# Designing a minibinder for a small baculovirus protein

A surface that places hydrophobic side chains beside polar and charged ones sets a binder two tasks: it must shield the oily groups from water, yet supply partners for any polar groups it covers. Such a site lies on the helices of the uncharacterized 9.5 kDa protein of the HE65-PK2 intergenic region of Autographa californica nuclear polyhedrosis virus.

Target sequence: MSILKVVEACNLAHTFLKLGYLFRAKTCLDIALDNLELLRRKTNIKEVAVMLNKKTTECLQLKRKIDKKIAQRVLIKIYTIK

Starting minibinder, 68 residues: DNEDLRVAVDNALFALFVILVLVKKSGLSKKEKKKTMKKIKKEIRTIMKKYLGYTDEEIDKKIGKYVN

Co-folded model of the target and the binder:
Amino acid sequence: MSILKVVEACNLAHTFLKLGYLFRAKTCLDIALDNLELLRRKTNIKEVAVMLNKKTTECLQLKRKIDKKIAQRVLIKIYTIK
Amino acid sequence: DNEDLRVAVDNALFALFVILVLVKKSGLSKKEKKKTMKKIKKEIRTIMKKYLGYTDEEIDKKIGKYVN
Repeated sequence: MSILKVVEACNLAHTFLKLGYLFRAKTCLDIALDNLELLRRKTNIKEVAVMLNKKTTECLQLKRKIDKKIAQRVLIKIYTIK
Repeated sequence: DNEDLRVAVDNALFALFVILVLVKKSGLSKKEKKKTMKKIKKEIRTIMKKYLGYTDEEIDKKIGKYVN
């Protein structure tokens, strides 16, 4: 069921982010976003769409933060290459 | 830890409110809607009181926003 997949993916993304596994966290957020899109396509109920859009915004904001951390990590590696 | 619990609680409430609205707007009978929505509202109330410290008034206001 897509709603449960969103919940599981969001919870896992948080866990991976806390552990420093940035790419795994990003992958989990992509899964959550895919399932949110599936839910949006299946519903025409405005109140549900508002809740789905709010969760989507939260996931995108967290994904952007993870992308910034990944970019920072790449810059550090470049500076440390001999 | 406390942040892990808060994230899990927030995501559970998100799902319960989505399901609550889906049931309200469904093609189920009035009897089945009333029964199922009562169960979902009870779970929302339990979570909001136990883990988030909301009062019954605050919970009723939040739930009412979606079902009235």

The binder lays its first helix along the site. At the polar end, its Asp1, Glu3, Asp4 and Val7 gather around target His14 and Lys18. In the middle, binder Asn11 hydrogen-bonds to the target's own Asn11 and to Lys55. Farther along, binder Phe14, Val18, Val21 and Leu22 cover target Ile3, Val48, Met51 and Leu52, assisted by Tyr66 from the binder's third helix.

Every structure and binding effect here is computed, not measured. Each candidate adds mutations to the working design, the best binder so far.

## 1. N11Q and L22D

Together, N11Q and L22D bring a large predicted loss, and the starting binder remains the working design. Binder Asn11 originally packs against target Val7 besides making its hydrogen bonds, while binder Leu22 covers target Val48. The mutant cannot be placed reliably, so its contacts are unknown. Glutamine may be too long for the polar network, or aspartate may be unwelcome near target Val48 and the acidic Glu47.

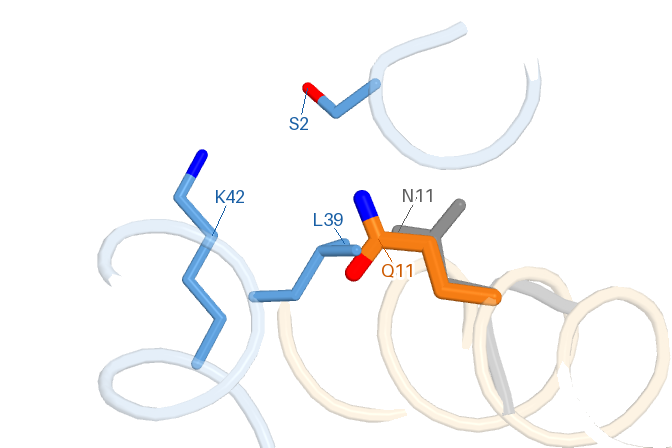
N11Q with the old binder overlaid on the new pose, showing the old side chain in gray, the new one in orange, and target Ser2, Leu39 and Lys42 in blue. Throughout, dashed lines are the polar contacts of just the one model drawn; only those that persist from model to model count as bonds in the text.

## 2. V7I and Y66F

This pair is predicted to weaken binding and is dropped. Binder Ile7 still meets target His14, and binder Phe66 still meets target Met51. However, His14 loses its packing with binder Glu3 and its hydrogen bond to binder Asp4, while Met51 loses binder Val21. Isoleucine's extra carbon may crowd the histidine, though removing the tyrosine hydroxyl could also contribute.

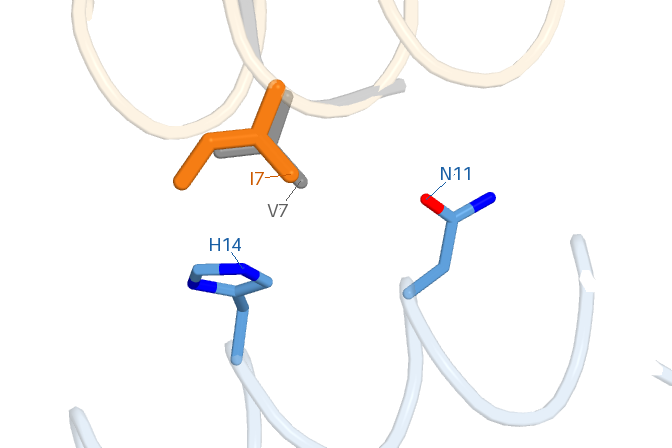
V7I beside target Asn11 and His14.

## 3. N11Y and F14A

With N11Y and F14A, the candidate is far less likely to bind, by the model, and is rejected. No trustworthy pose emerges. Alanine cannot fill the space where binder Phe14 lies against target Ile3, Met51, Leu52 and Lys55, and a bulky tyrosine is unlikely to reproduce asparagine's hydrogen bonds. Either change might account for the result.

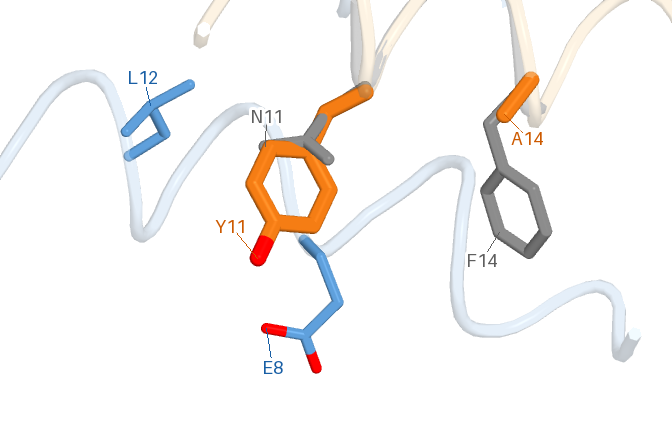
N11Y and F14A with target Glu8 and Leu12, the old binder overlaid on the new pose.

## 4. D4W and L22I

Predicted binding is about unchanged by D4W and L22I, so neither is kept. Tryptophan gives up aspartate's hydrogen bond to target His14 and salt bridge to target Lys18, and binder Asp1 loses its salt bridge too. Isoleucine only grazes target Ile45 and Val48. That these losses cost so little suggests that neither the salt bridges nor tight packing at binder position 22 is essential.

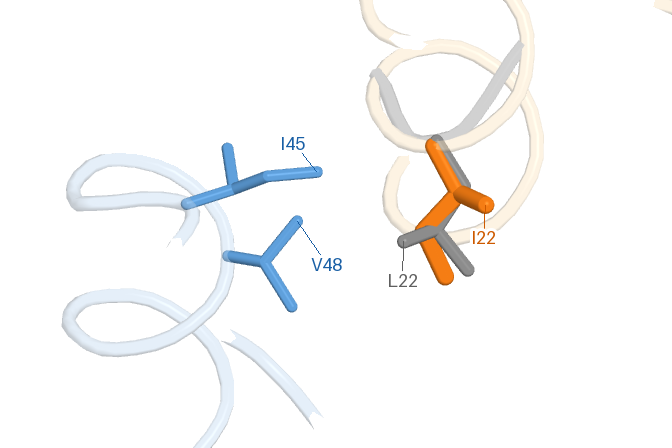
L22I near target Ile45 and Val48.

## 5. V7I and V18I

Combining V7I with V18I gives a predicted loss, and both valines stay. Binder position 18 keeps target Met51 but trades Ile3 for Leu52, while binder Phe14 shifts from target Leu52 to Val6. Target His14 again loses binder Glu3 and Asp4, as in candidate 2. The repetition casts suspicion on V7I, although the rearranged hydrophobic packing could matter as well.

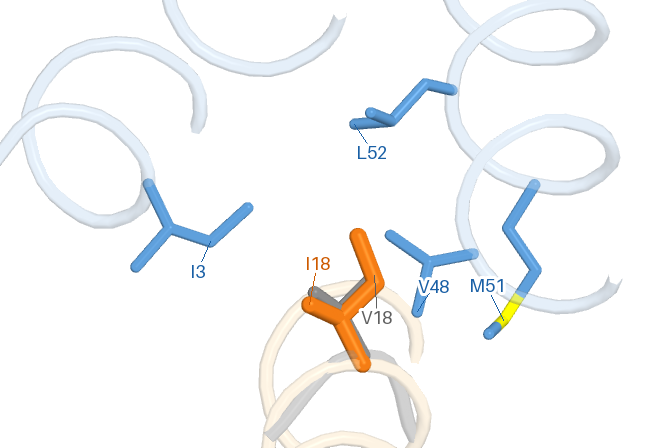
V18I among target Ile3, Val48, Met51 and Leu52.

## 6. D1Y and F14L

These mutations are predicted to weaken binding greatly and are discarded. Binder Tyr1 finds no lasting partner to replace aspartate's salt bridge. Binder Leu14 retains target Ile3 and Lys55 but, unlike phenylalanine, misses Met51 and Leu52. Because candidate 4 tolerates losing the same salt bridge, the missing ring is the likelier cause: a hydrophobic side chain here apparently also needs breadth.

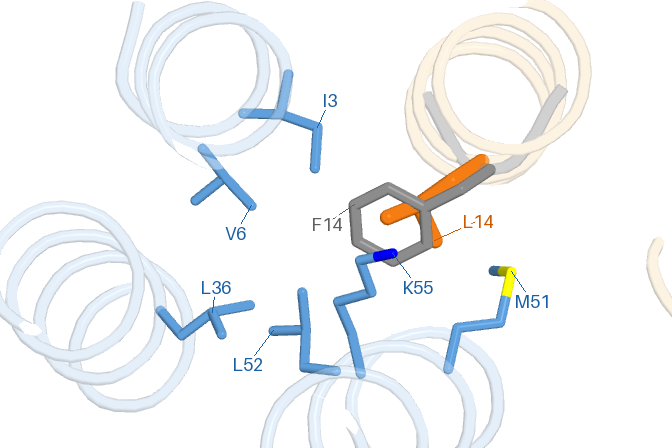
F14L with target Ile3, Val6, Leu36, Met51, Leu52 and Lys55.

## 7. A8M and L22K

A slight predicted gain makes the candidate with A8M and L22K the working design. Binder Met8, like the alanine it replaces, only brushes target Asn11. Binder Lys22 exchanges leucine's packing on target Val48 for glancing contact with Leu39, Ile45 and Val48. Lysine may suit an edge position, where its charge can stay in water, but the contacts offer no clear explanation.

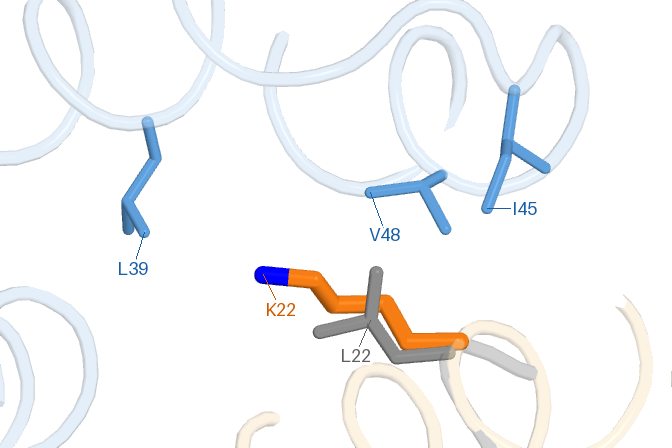
L22K near target Leu39, Ile45 and Val48.

## 8. V9A and T36I

V9A and T36I are predicted to strengthen binding, and both are carried forward. Neither position holds a contact with the target, before or after. Binder Phe14, however, now packs against target Leu36 and recovers Leu52, a contact lost in candidate 7. Alanine favors helices more than valine does, and isoleucine could improve the second helix's packing within the binder, so the benefit may be indirect.

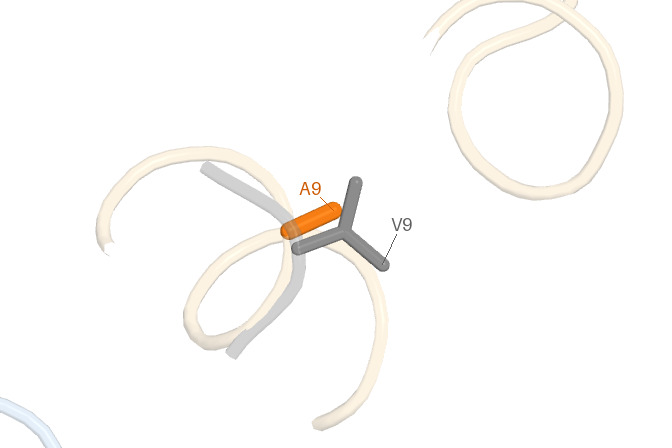
V9A, with no target residue near enough to be drawn.

## 9. Y66L and V67T

By the model, Y66L and V67T leave the candidate about as likely to bind, and the working design stands. Binder Leu66 takes over tyrosine's packing against target Met51, while position 67 remains without a steady target partner. An aromatic ring therefore seems dispensable at position 66.

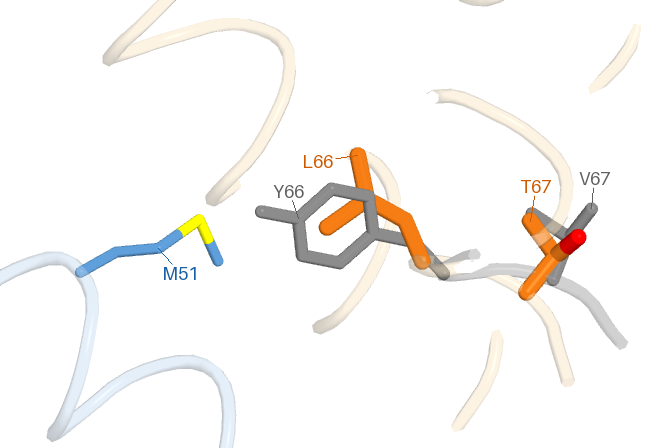
Y66L and V67T with target Met51.

## 10. F17W and K24A

A predicted loss follows from F17W and K24A, and neither is adopted. Binder Phe17 only skims target Met51, whereas tryptophan rests against it, and binder Tyr66 loses its contact there. The larger ring may compete for surface that is already covered. Binder position 24 engages the target in neither form, though an indirect effect remains possible.

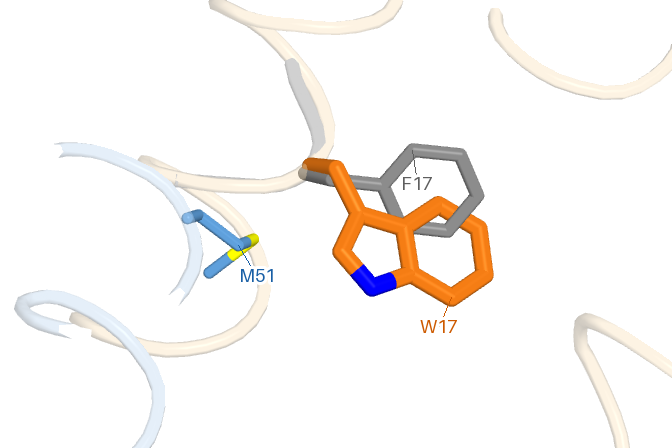
F17W beside target Met51.

## 11. D1S and D4S

D1S and D4S are predicted to strengthen binding slightly, and they enter the working design. Binder Asp1, by now only grazing target Lys18, gives way to a serine that hydrogen-bonds to it. Binder Ser4 keeps a hydrogen bond to target His14 and replaces the Lys18 salt bridge with another. Binder Met8 also settles against target Asn11. Small hydroxyl groups may satisfy this polar end while shedding water more cheaply than carboxylates.

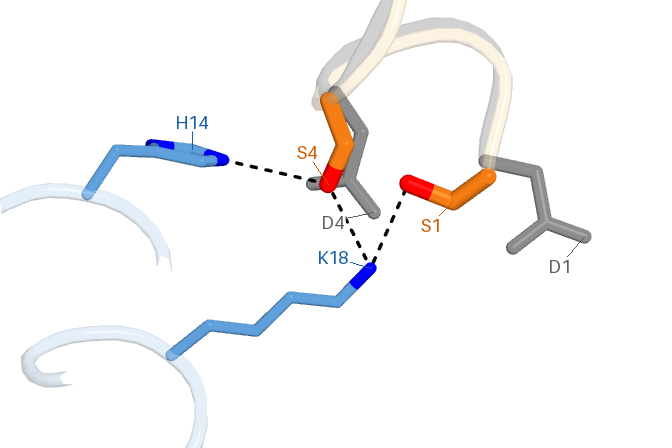
D1S and D4S with target His14 and Lys18.

## 12. S4D and Y54K

The reversion S4D, paired with Y54K, makes little difference to predicted binding and is not retained. Binder Asp4 regains its salt bridge and packing with target Lys18, while binder Met8 loosens from target Asn11. Binder position 54, in a loop, has no steady target contact either way. Unless the mutations offset each other, serine and aspartate serve about equally at position 4.

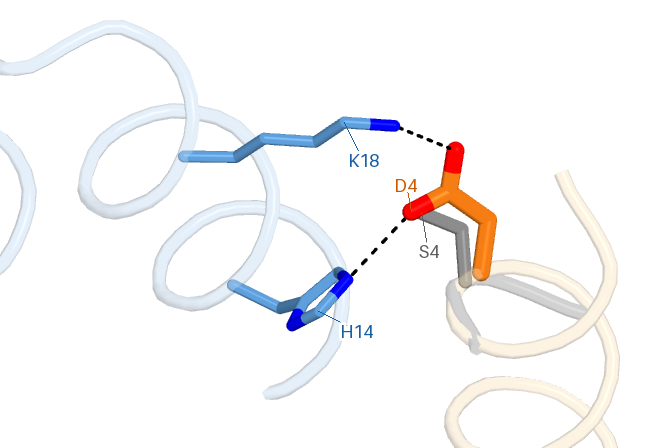
S4D facing target His14 and Lys18.

## 13. F17W and Y66L

The candidate carrying F17W and Y66L is less likely to bind, by the model, and is set aside. Binder Trp17 again occupies target Met51, which now loses both binder position 66 and Phe14. The salt bridge from binder Lys25 to target Glu47 also disappears. Since Y66L is tolerated in candidate 9, tryptophan is the probable cause, and a smaller neighbor does not appear to rescue it.

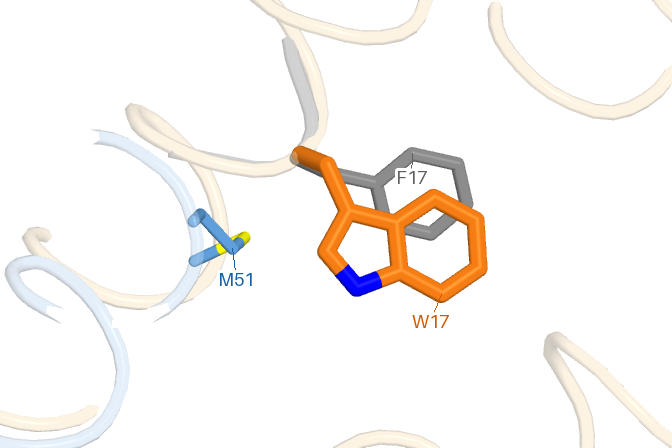
F17W against target Met51.

## 14. V7H and K22S

V7H and K22S produce a slight predicted loss, leaving the working design as it is. Binder His7 packs against target His14 as valine does, but binder Ser4 loses its hydrogen bonds to target His14 and Lys18. Binder Ser22, like lysine, only brushes target Ile45 and Val48. A larger residue at position 7 may again disturb the polar end, although candidate 4 shows that losing bonds there is not always costly.

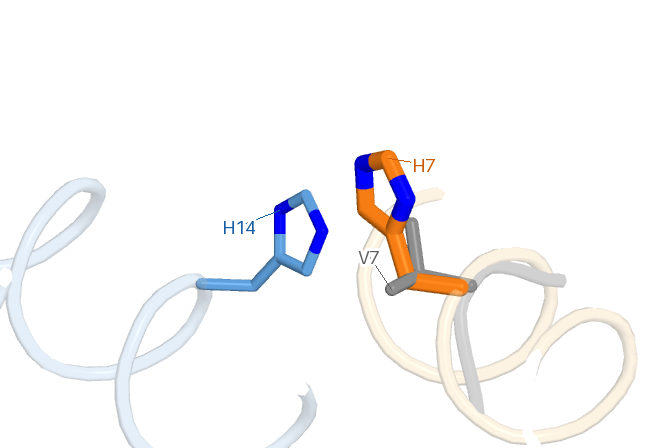
V7H beside target His14.

## What this target wants from a binder

The best design is candidate 11, which carries D1S, D4S, A8M, V9A, L22K and T36I. Its successive steps add up to a large predicted gain over the start, and its interface is modelled with confidence.

Final sequence: SNESLRVMADNALFALFVILVKVKKSGLSKKEKKKIMKKIKKEIRTIMKKYLGYTDEEIDKKIGKYVN

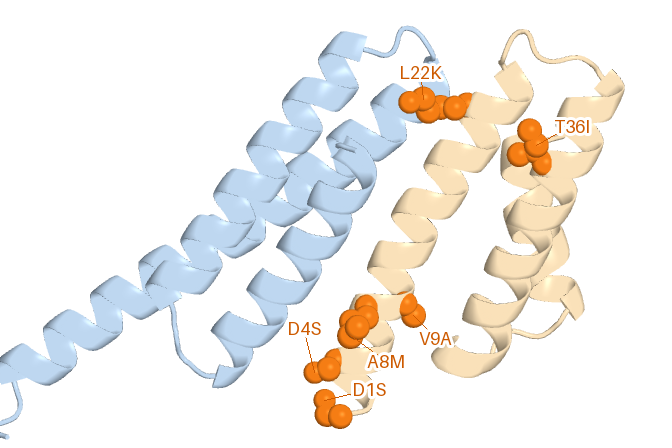
The final complex, with the target in pale blue, the binder in pale orange, and side chains that differ from the start as orange spheres.

The predictions favor a helix that pairs a short polar side chain with a broad aromatic one: binder Asn11 hydrogen-bonding to target Asn11 and Lys55, and binder Phe14 spanning target Ile3, Met51, Leu52 and Lys55. Compact binder residues Ala15, Val18 and Val21 fill in over target Ile3, Val48 and Met51, with tyrosine or leucine at position 66 also covering Met51. Binder Lys25 closes this end, lying against target Ile45 and pairing with Glu47.

Near target His14 and Lys18, the predictions favor valine at binder position 7 and small hydrogen-bonding residues at 1 and 4, with no requirement for charge. Position 22 is comparatively permissive, and changes away from the interface, such as V9A with T36I, can help.

The predictions argue against enlarging binder positions 7, 11, 17 or 18, shrinking Phe14, or placing aspartate at 22. Because all mutations come in pairs, these cautions are inferences, firmest where losses recur: positions 7, 11, 14 and 17.